The target was the flagellar assembly factor FliW from Bacillaceae.

Target sequence: MNITSKFLGEVEIKEEQIIHFPNGLPGFEDEKQFVILPLEENSPFAVLQSTENSHVGFVVVYPFAFHPNYAFDLPEEEIAKLEVESPKDCLTFAIMTLKEPFTDSTINLKAPIIVNVKAKCGKQLILHDTDYPIRFPLSESIGKGE

Starting minibinder: NNDDEDEFKLMLKIYKKAFKILKKIVKILRKEYSEEEVREIAYGMVDRVPGPAKRPLEQILIMLLQ

Structure prediction before any mutation:
Amino acid sequence: MNITSKFLGEVEIKEEQIIHFPNGLPGFEDEKQFVILPLEENSPFAVLQSTENSHVGFVVVYPFAFHPNYAFDLPEEEIAKLEVESPKDCLTFAIMTLKEPFTDSTINLKAPIIVNVKAKCGKQLILHDTDYPIRFPLSESIGKGE
Amino acid sequence: NNDDEDEFKLMLKIYKKAFKILKKIVKILRKEYSEEEVREIAYGMVDRVPGPAKRPLEQILIMLLQ
């Protein structure tokens, strides 16, 4: 099937690429079907794109690519809701706020998006018990801001 | 500053190179082994990687093997 992304234009996707967000995303609760599209080949940057609304899409990054000490526990309730059977089922992404230059962009470490690629479901999780920032500069080390 | 931007660019370059290498390894393994065997071999290799490089390699494998 073909979808349109405001970031990538027209893209052909397969039905098995669709990831279900039963509760959507905060502020976009009605958008329940997304796909993860590479922003560039072999890179940690992607677009989380609504399959149903071309104007709803988020540039995301795999945060461990640049911030290896980023860590959080997934609560048992969330493990069950996401149908996680193994840590190797899950991808983690952080939503970006794009800036000029790109290296000044910020990432939301407080609210990661968790995707179970086996069960094809995802959720944005808010890390209430952490001091991770909502807007952390992409090029900065997590410990440097102290 | 410039040091942070230079470090960021180097880390991105290393990530892209690692992605390409893992992609090639998986492709080679798929010629000789079943999907279950490829998964076992590839994760076994990455599980032995020490320190901060392990997590990005694990996510790359998850993306390659889904």

All structures and binding effects described here were computed, and none was measured.

Versus the starting design, E5I+Y43W was predicted to bind better. In binder helix 1, E5 had hydrogen-bonded to target T103 but lay near the like-charged D104, whereas I5 only grazed T103 and S139. In helix 2, W43 rested against target K88 as the tyrosine had, and binder R39 gained a salt bridge to target D89. Relief of charge repulsion may have outweighed the lost hydrogen bond, although the mutations were not tested separately. This candidate became the reference.

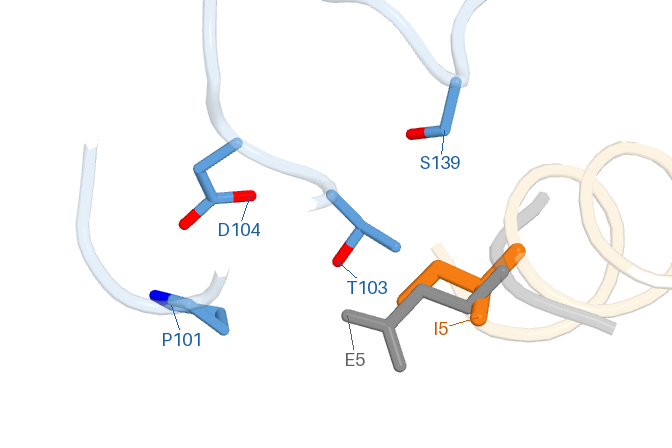
E5I near target T103, D104 and S139, with the old side chain in gray, the new one in orange and target residues in blue. The close-ups each come from a single predicted structure, whose polar contacts are dashed; only those that persist from model to model count as bonds in the text.

Predicted affinity following Y15F+M63F was higher. In helix 1, F15 kept the tyrosine's contacts with target S43, P44 and A65 and added Y62. In helix 3, F63 settled against target L91, which the methionine had only brushed in the reference. Nearby, binder Q59 gained a hydrogen bond to the backbone of target C90, and binder I62 reached target D89. Phenyl rings plausibly suited these largely nonpolar patches. Both mutations were carried forward.

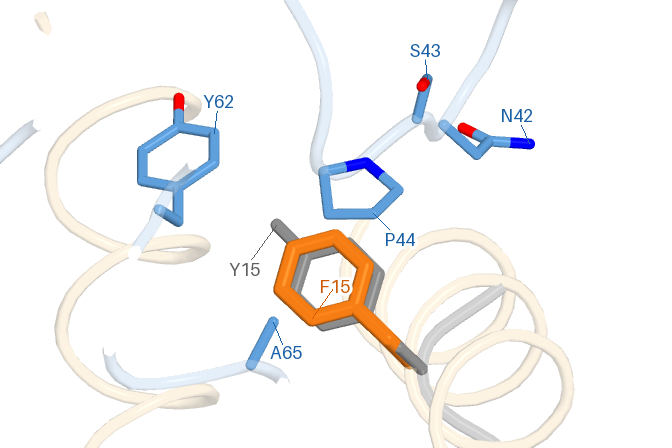
Y15F beside target S43, P44, Y62 and A65.

Per the model, binding after M11R+P56M moved upward relative to the reference. R11, in helix 1, retained the methionine's contact with target F66 and extended to P68, suggesting a role for its long aliphatic stem. In helix 3, P56 had lain against target F64, while M56 met A65 instead. Replacing proline could also have eased helix formation, but neither contribution was isolated. The candidate became the new reference.

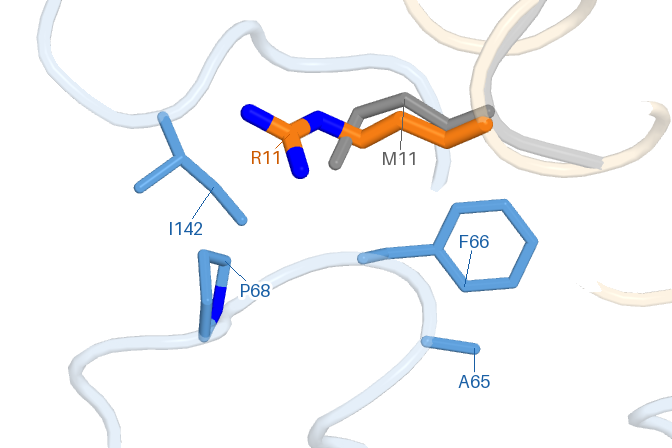
M11R with target A65, F66 and P68.

Swapping in L12V+F19M left the binder with about the same predicted affinity as the reference. Both positions lay in helix 1. V12 preserved the leucine's contacts with target P44 and F66 and added F45, and M19 took over the ring's place against target N42. Small gains elsewhere came with losses, including the salt bridge from binder K23 to target E41. The reference was retained.

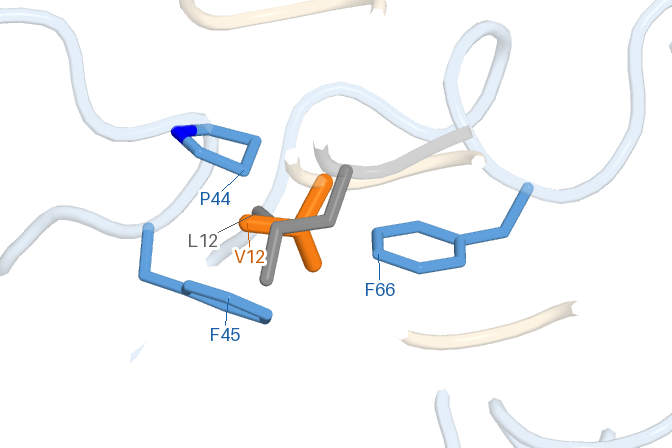
L12V facing target P44, F45 and F66.

Modelled binding of the target after W43E+Q66M deteriorated. Where tryptophan had leaned on target K88, E43 hardly reached it and formed no salt bridge despite its opposite charge. M66, at the binder's C terminus, touched target V117 as the glutamine had, while binder I62 lost target D89. The lysine's hydrocarbon stem may have been better served by a broad ring. Neither mutation was kept.

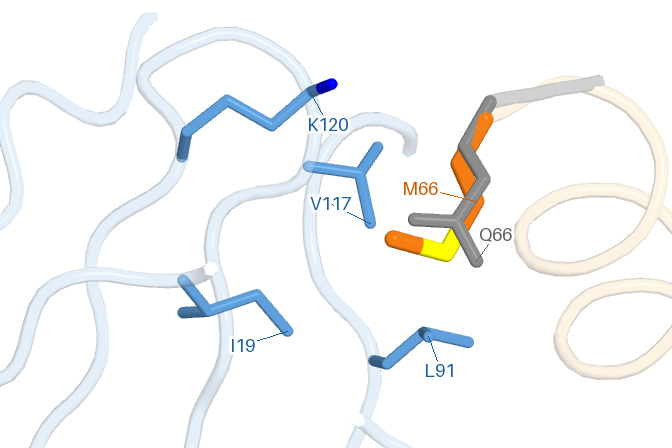
Q66M near target L91, V117 and K120.

For predicted binding to the target, E7L+K20R was neutral. Old and new side chains alike only skimmed the surface, position 7 at target S141 and position 20 at target N42. These helix 1 sites appeared too peripheral for the changes to matter, and the reference stood.

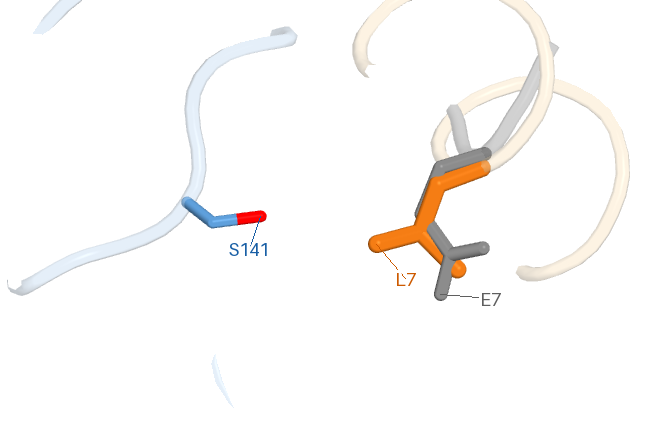
E7L beside target S141.

Versus the reference, E7L+L12V was computed to bind about equally well. This time L7 made fuller contact with target S141, and V12 again added target F45. Binder R11 gained a hydrogen bond to the backbone of target E140 but left P68, and binder M56 left target A65. Contacts seemed to be exchanged without net benefit, and the pair was not adopted.

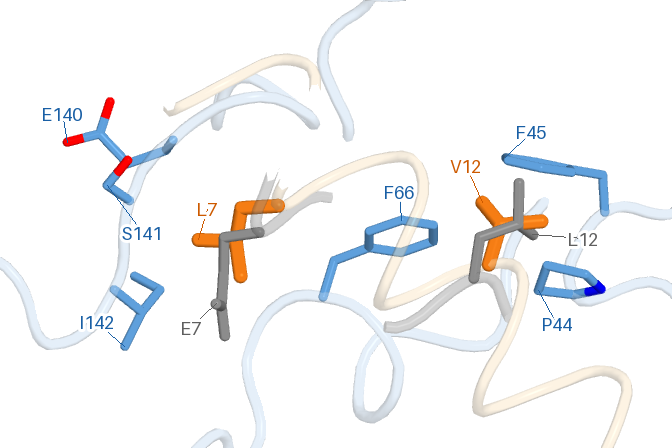
L12V and E7L with target P44, F45, F66 and S141.

Predicted affinity following F19M+W43F was essentially unchanged. M19 stayed against target N42 and F43 against target K88, while binder R39 gained a hydrogen bond to the K88 backbone. A smaller aromatic ring thus appeared adequate at position 43, and position 19 did not seem to require one. The reference remained in place.

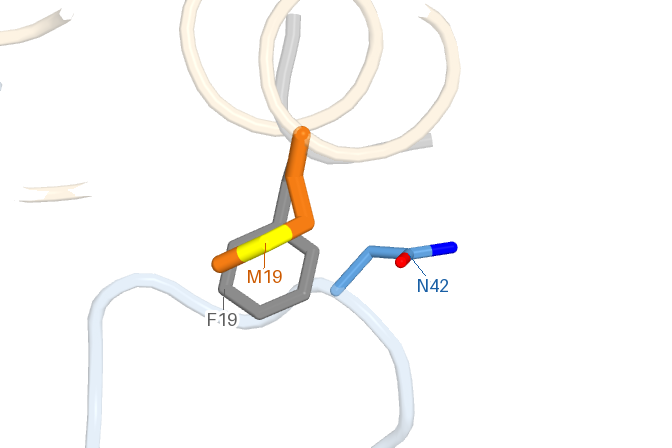
F19M next to target N42.

Per the model, binding after F15I+F63M moved sharply downward. I15 held target P44 and A65 and picked up F66, but gave up S43 and Y62. M63 still touched target L91 but not P38, which F63 also reached in the reference. Binder F8 lost target F45, and binder R11 lost target P68. Removing both rings probably loosened the fit along helices 1 and 3, in unknown proportions. The candidate was discarded.

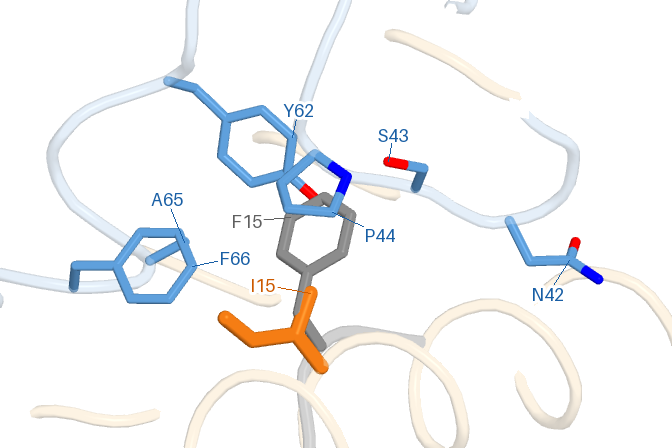
F15I among target S43, P44, Y62, A65 and F66.

With I62F+Q66V swapped in, the binder was predicted to be much weaker, and its placement on the target was too uncertain for new contacts to be read. In the reference, I62 of helix 3 nestled among target K88, D89, C90, L91 and V117, and Q66 also touched V117. A rigid ring may have overfilled the isoleucine's site, though the valine could have contributed. The reference was kept.

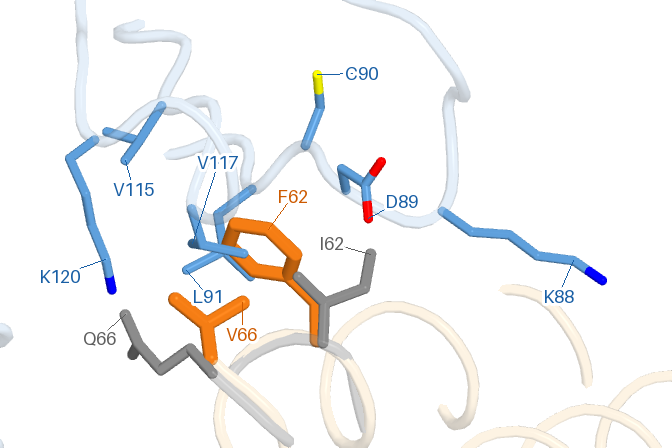
I62F and Q66V, laid onto the earlier design's pose, near target K88, D89, C90, L91 and V117.

Computed binding of the target after D4N+F19L deteriorated. Near the start of helix 1, D4 had formed a salt bridge with target K144, whereas the neutral N4 simply lay against S139. L19 kept the contact with target N42, but binder K23 lost its salt bridge to target E41 and binder F63 lost target L91. Weaker charge pairing was a possible cause, although the K23 bridge had also vanished with L12V+F19M at no evident cost. The pair was rejected.

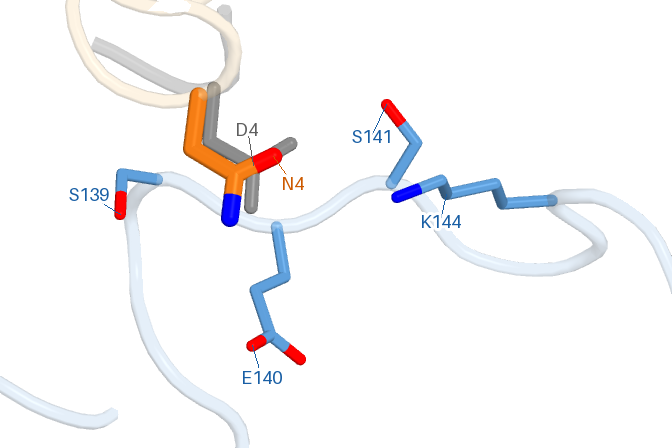
D4N near target S139 and K144.

For predicted binding, R11G+F15Y was strongly detrimental. G11 had only marginal contact with target A65 and F66, where arginine had spanned F66 and P68, and binder M56 also lost A65. Y15 touched the same target residues as F15. Glycine removes packing surface and tends to destabilize helices, which made it a plausible cause, but a penalty for the restored hydroxyl could not be excluded. The reference did not change.

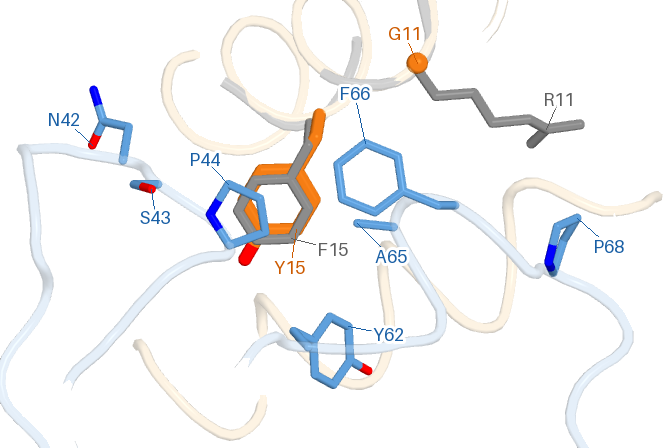
F15Y and R11G with target S43, P44, Y62, A65, F66 and P68.

Versus the reference, D3E+F63M was predicted to bind far worse. Neither aspartate nor glutamate at binder position 3 engaged the target consistently. M63 abandoned target P38 and L91 for Y62, and binder I62 lost target D89. Because the other mutation was conservative and made no stable contact, loss of the ring at position 63 was the likelier explanation. The candidate was set aside.

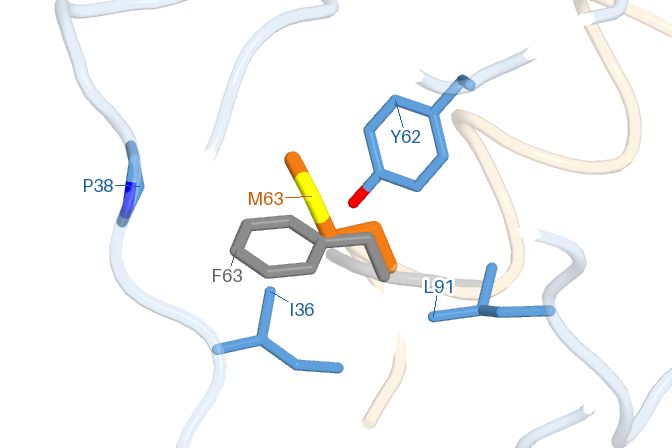
F63M with target P38, Y62 and L91.

Modelled affinity following F8S+R55Y was much lower. F8, in helix 1, had filled a mostly hydrophobic site formed by target F45, F66, T103, L138 and S139, of which the small, polar S8 reached only F66. In helix 3, Y55 kept the contact with target F64 but lacked the arginine's hydrogen bond to the backbone of target Y70. Either loss could have been costly, and neither mutation was retained.

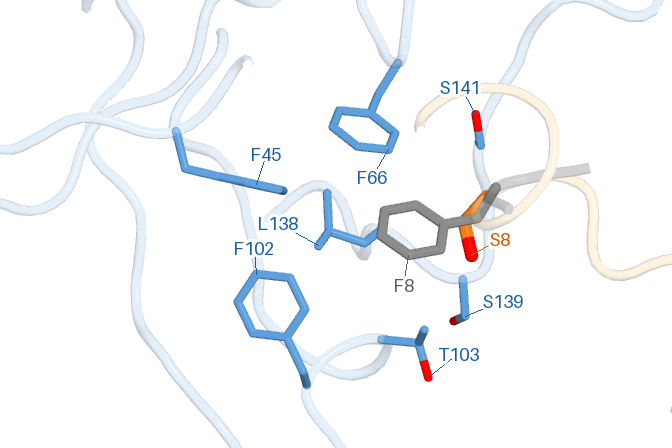
F8S facing target F45, F66, T103, L138 and S139.

Per the model, binding after D47N+F63R moved downward. In helix 2, N47 could not sustain the aspartate's salt bridge and only grazed target K88. R63 reached target P38 but not L91, and binder I62 lost target D89 and C90. Both the missing charge pair and a charged group beside a nonpolar patch may have counted against this candidate, which did not replace the reference.

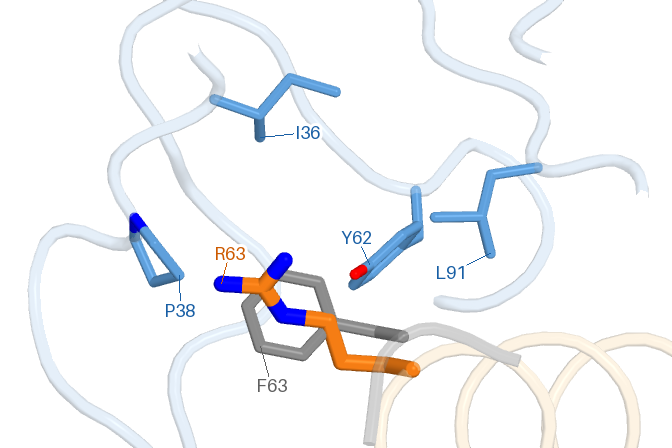
F63R near target I36, P38, Y62 and L91.

Swapping in R11Y+K16F gave a much weaker predicted binder, for which no reliable bound arrangement emerged. In the reference, R11 lay along target F66 and P68, and K16, also in helix 1, formed a salt bridge with target E40. Phenylalanine could not supply that charge, and the bulky rings may have fitted poorly, but the structure could not settle the cause. The reference was retained.

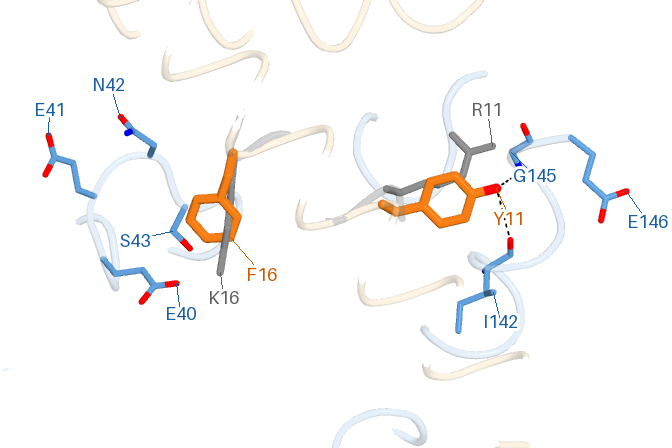
R11Y and K16F with target E40, E41, N42, S43 and I142.

Predicted binding of the target after P52M+F63M deteriorated greatly. M52, in the loop before helix 3, touched target P68 as the proline had, though it may have made the loop more flexible. M63 contacted target Y62 and L91 but missed P38. Binder I62 lost target D89 and C90, and binder M56 lost target A65. The result matched the other returns to methionine at position 63, and the pair was not kept.

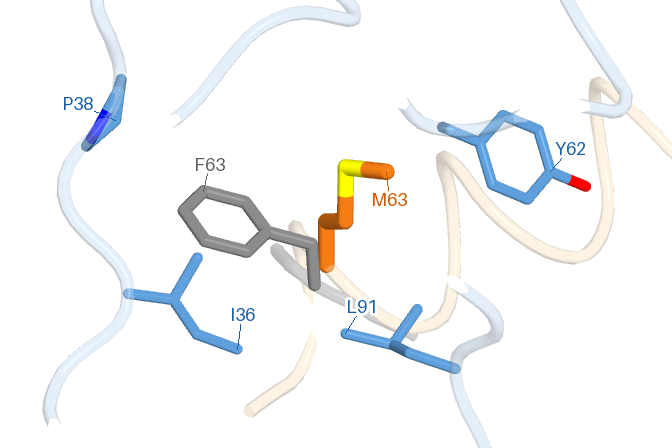
F63M beside target P38, Y62 and L91.

The best design overall was therefore the reference carrying E5I+M11R+Y15F+Y43W+P56M+M63F. It was predicted to bind far better than the starting design, with a confidently modelled interface.

Final sequence: NNDDIDEFKLRLKIFKKAFKILKKIVKILRKEYSEEEVREIAWGMVDRVPGPAKRMLEQILIFLLQ

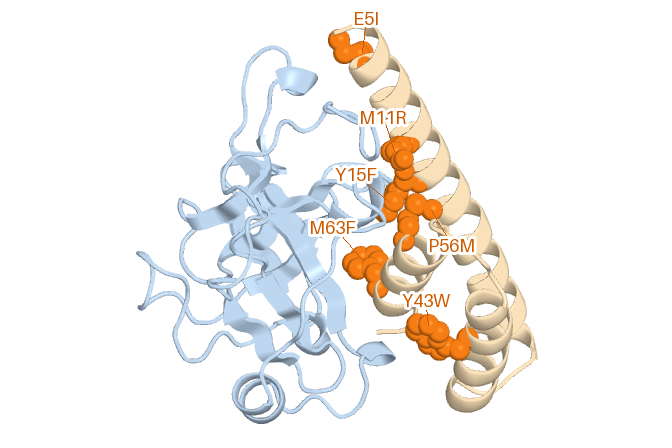
The final complex, with the target in pale blue, the binder in pale orange and side chains that differ from the start as orange spheres.

Since mutations were always paired, the preferences at individual positions remained inferences. The predictions favored hydrophobic packing from binder helices 1 and 3. Phenylalanine at position 63, against target P38 and L91, had the best support, as every candidate that replaced it was computed to bind worse. Also favored were phenylalanine at 8 in the site around target F45, F66 and L138, phenylalanine at 15 over target P44, Y62 and A65, a long side chain such as arginine at 11 along target F66 and P68, isoleucine at 62 beside target L91 and V117, and an aromatic ring at 43 against target K88.

Around this core, the predictions favored keeping the charge pairs of binder D4 with target K144, binder K16 with target E40 and binder D47 with target K88, along with the hydrogen bond from binder R55 to the backbone of target Y70. Binder positions 7, 12 and 20 tolerated the changes tried, and 19 accepted methionine. The predictions argued against acidic residues at 5 or 43, very small residues at 8 or 11, added aromatic bulk at 11, 16 or 62, and giving up the rings at 15 and 63.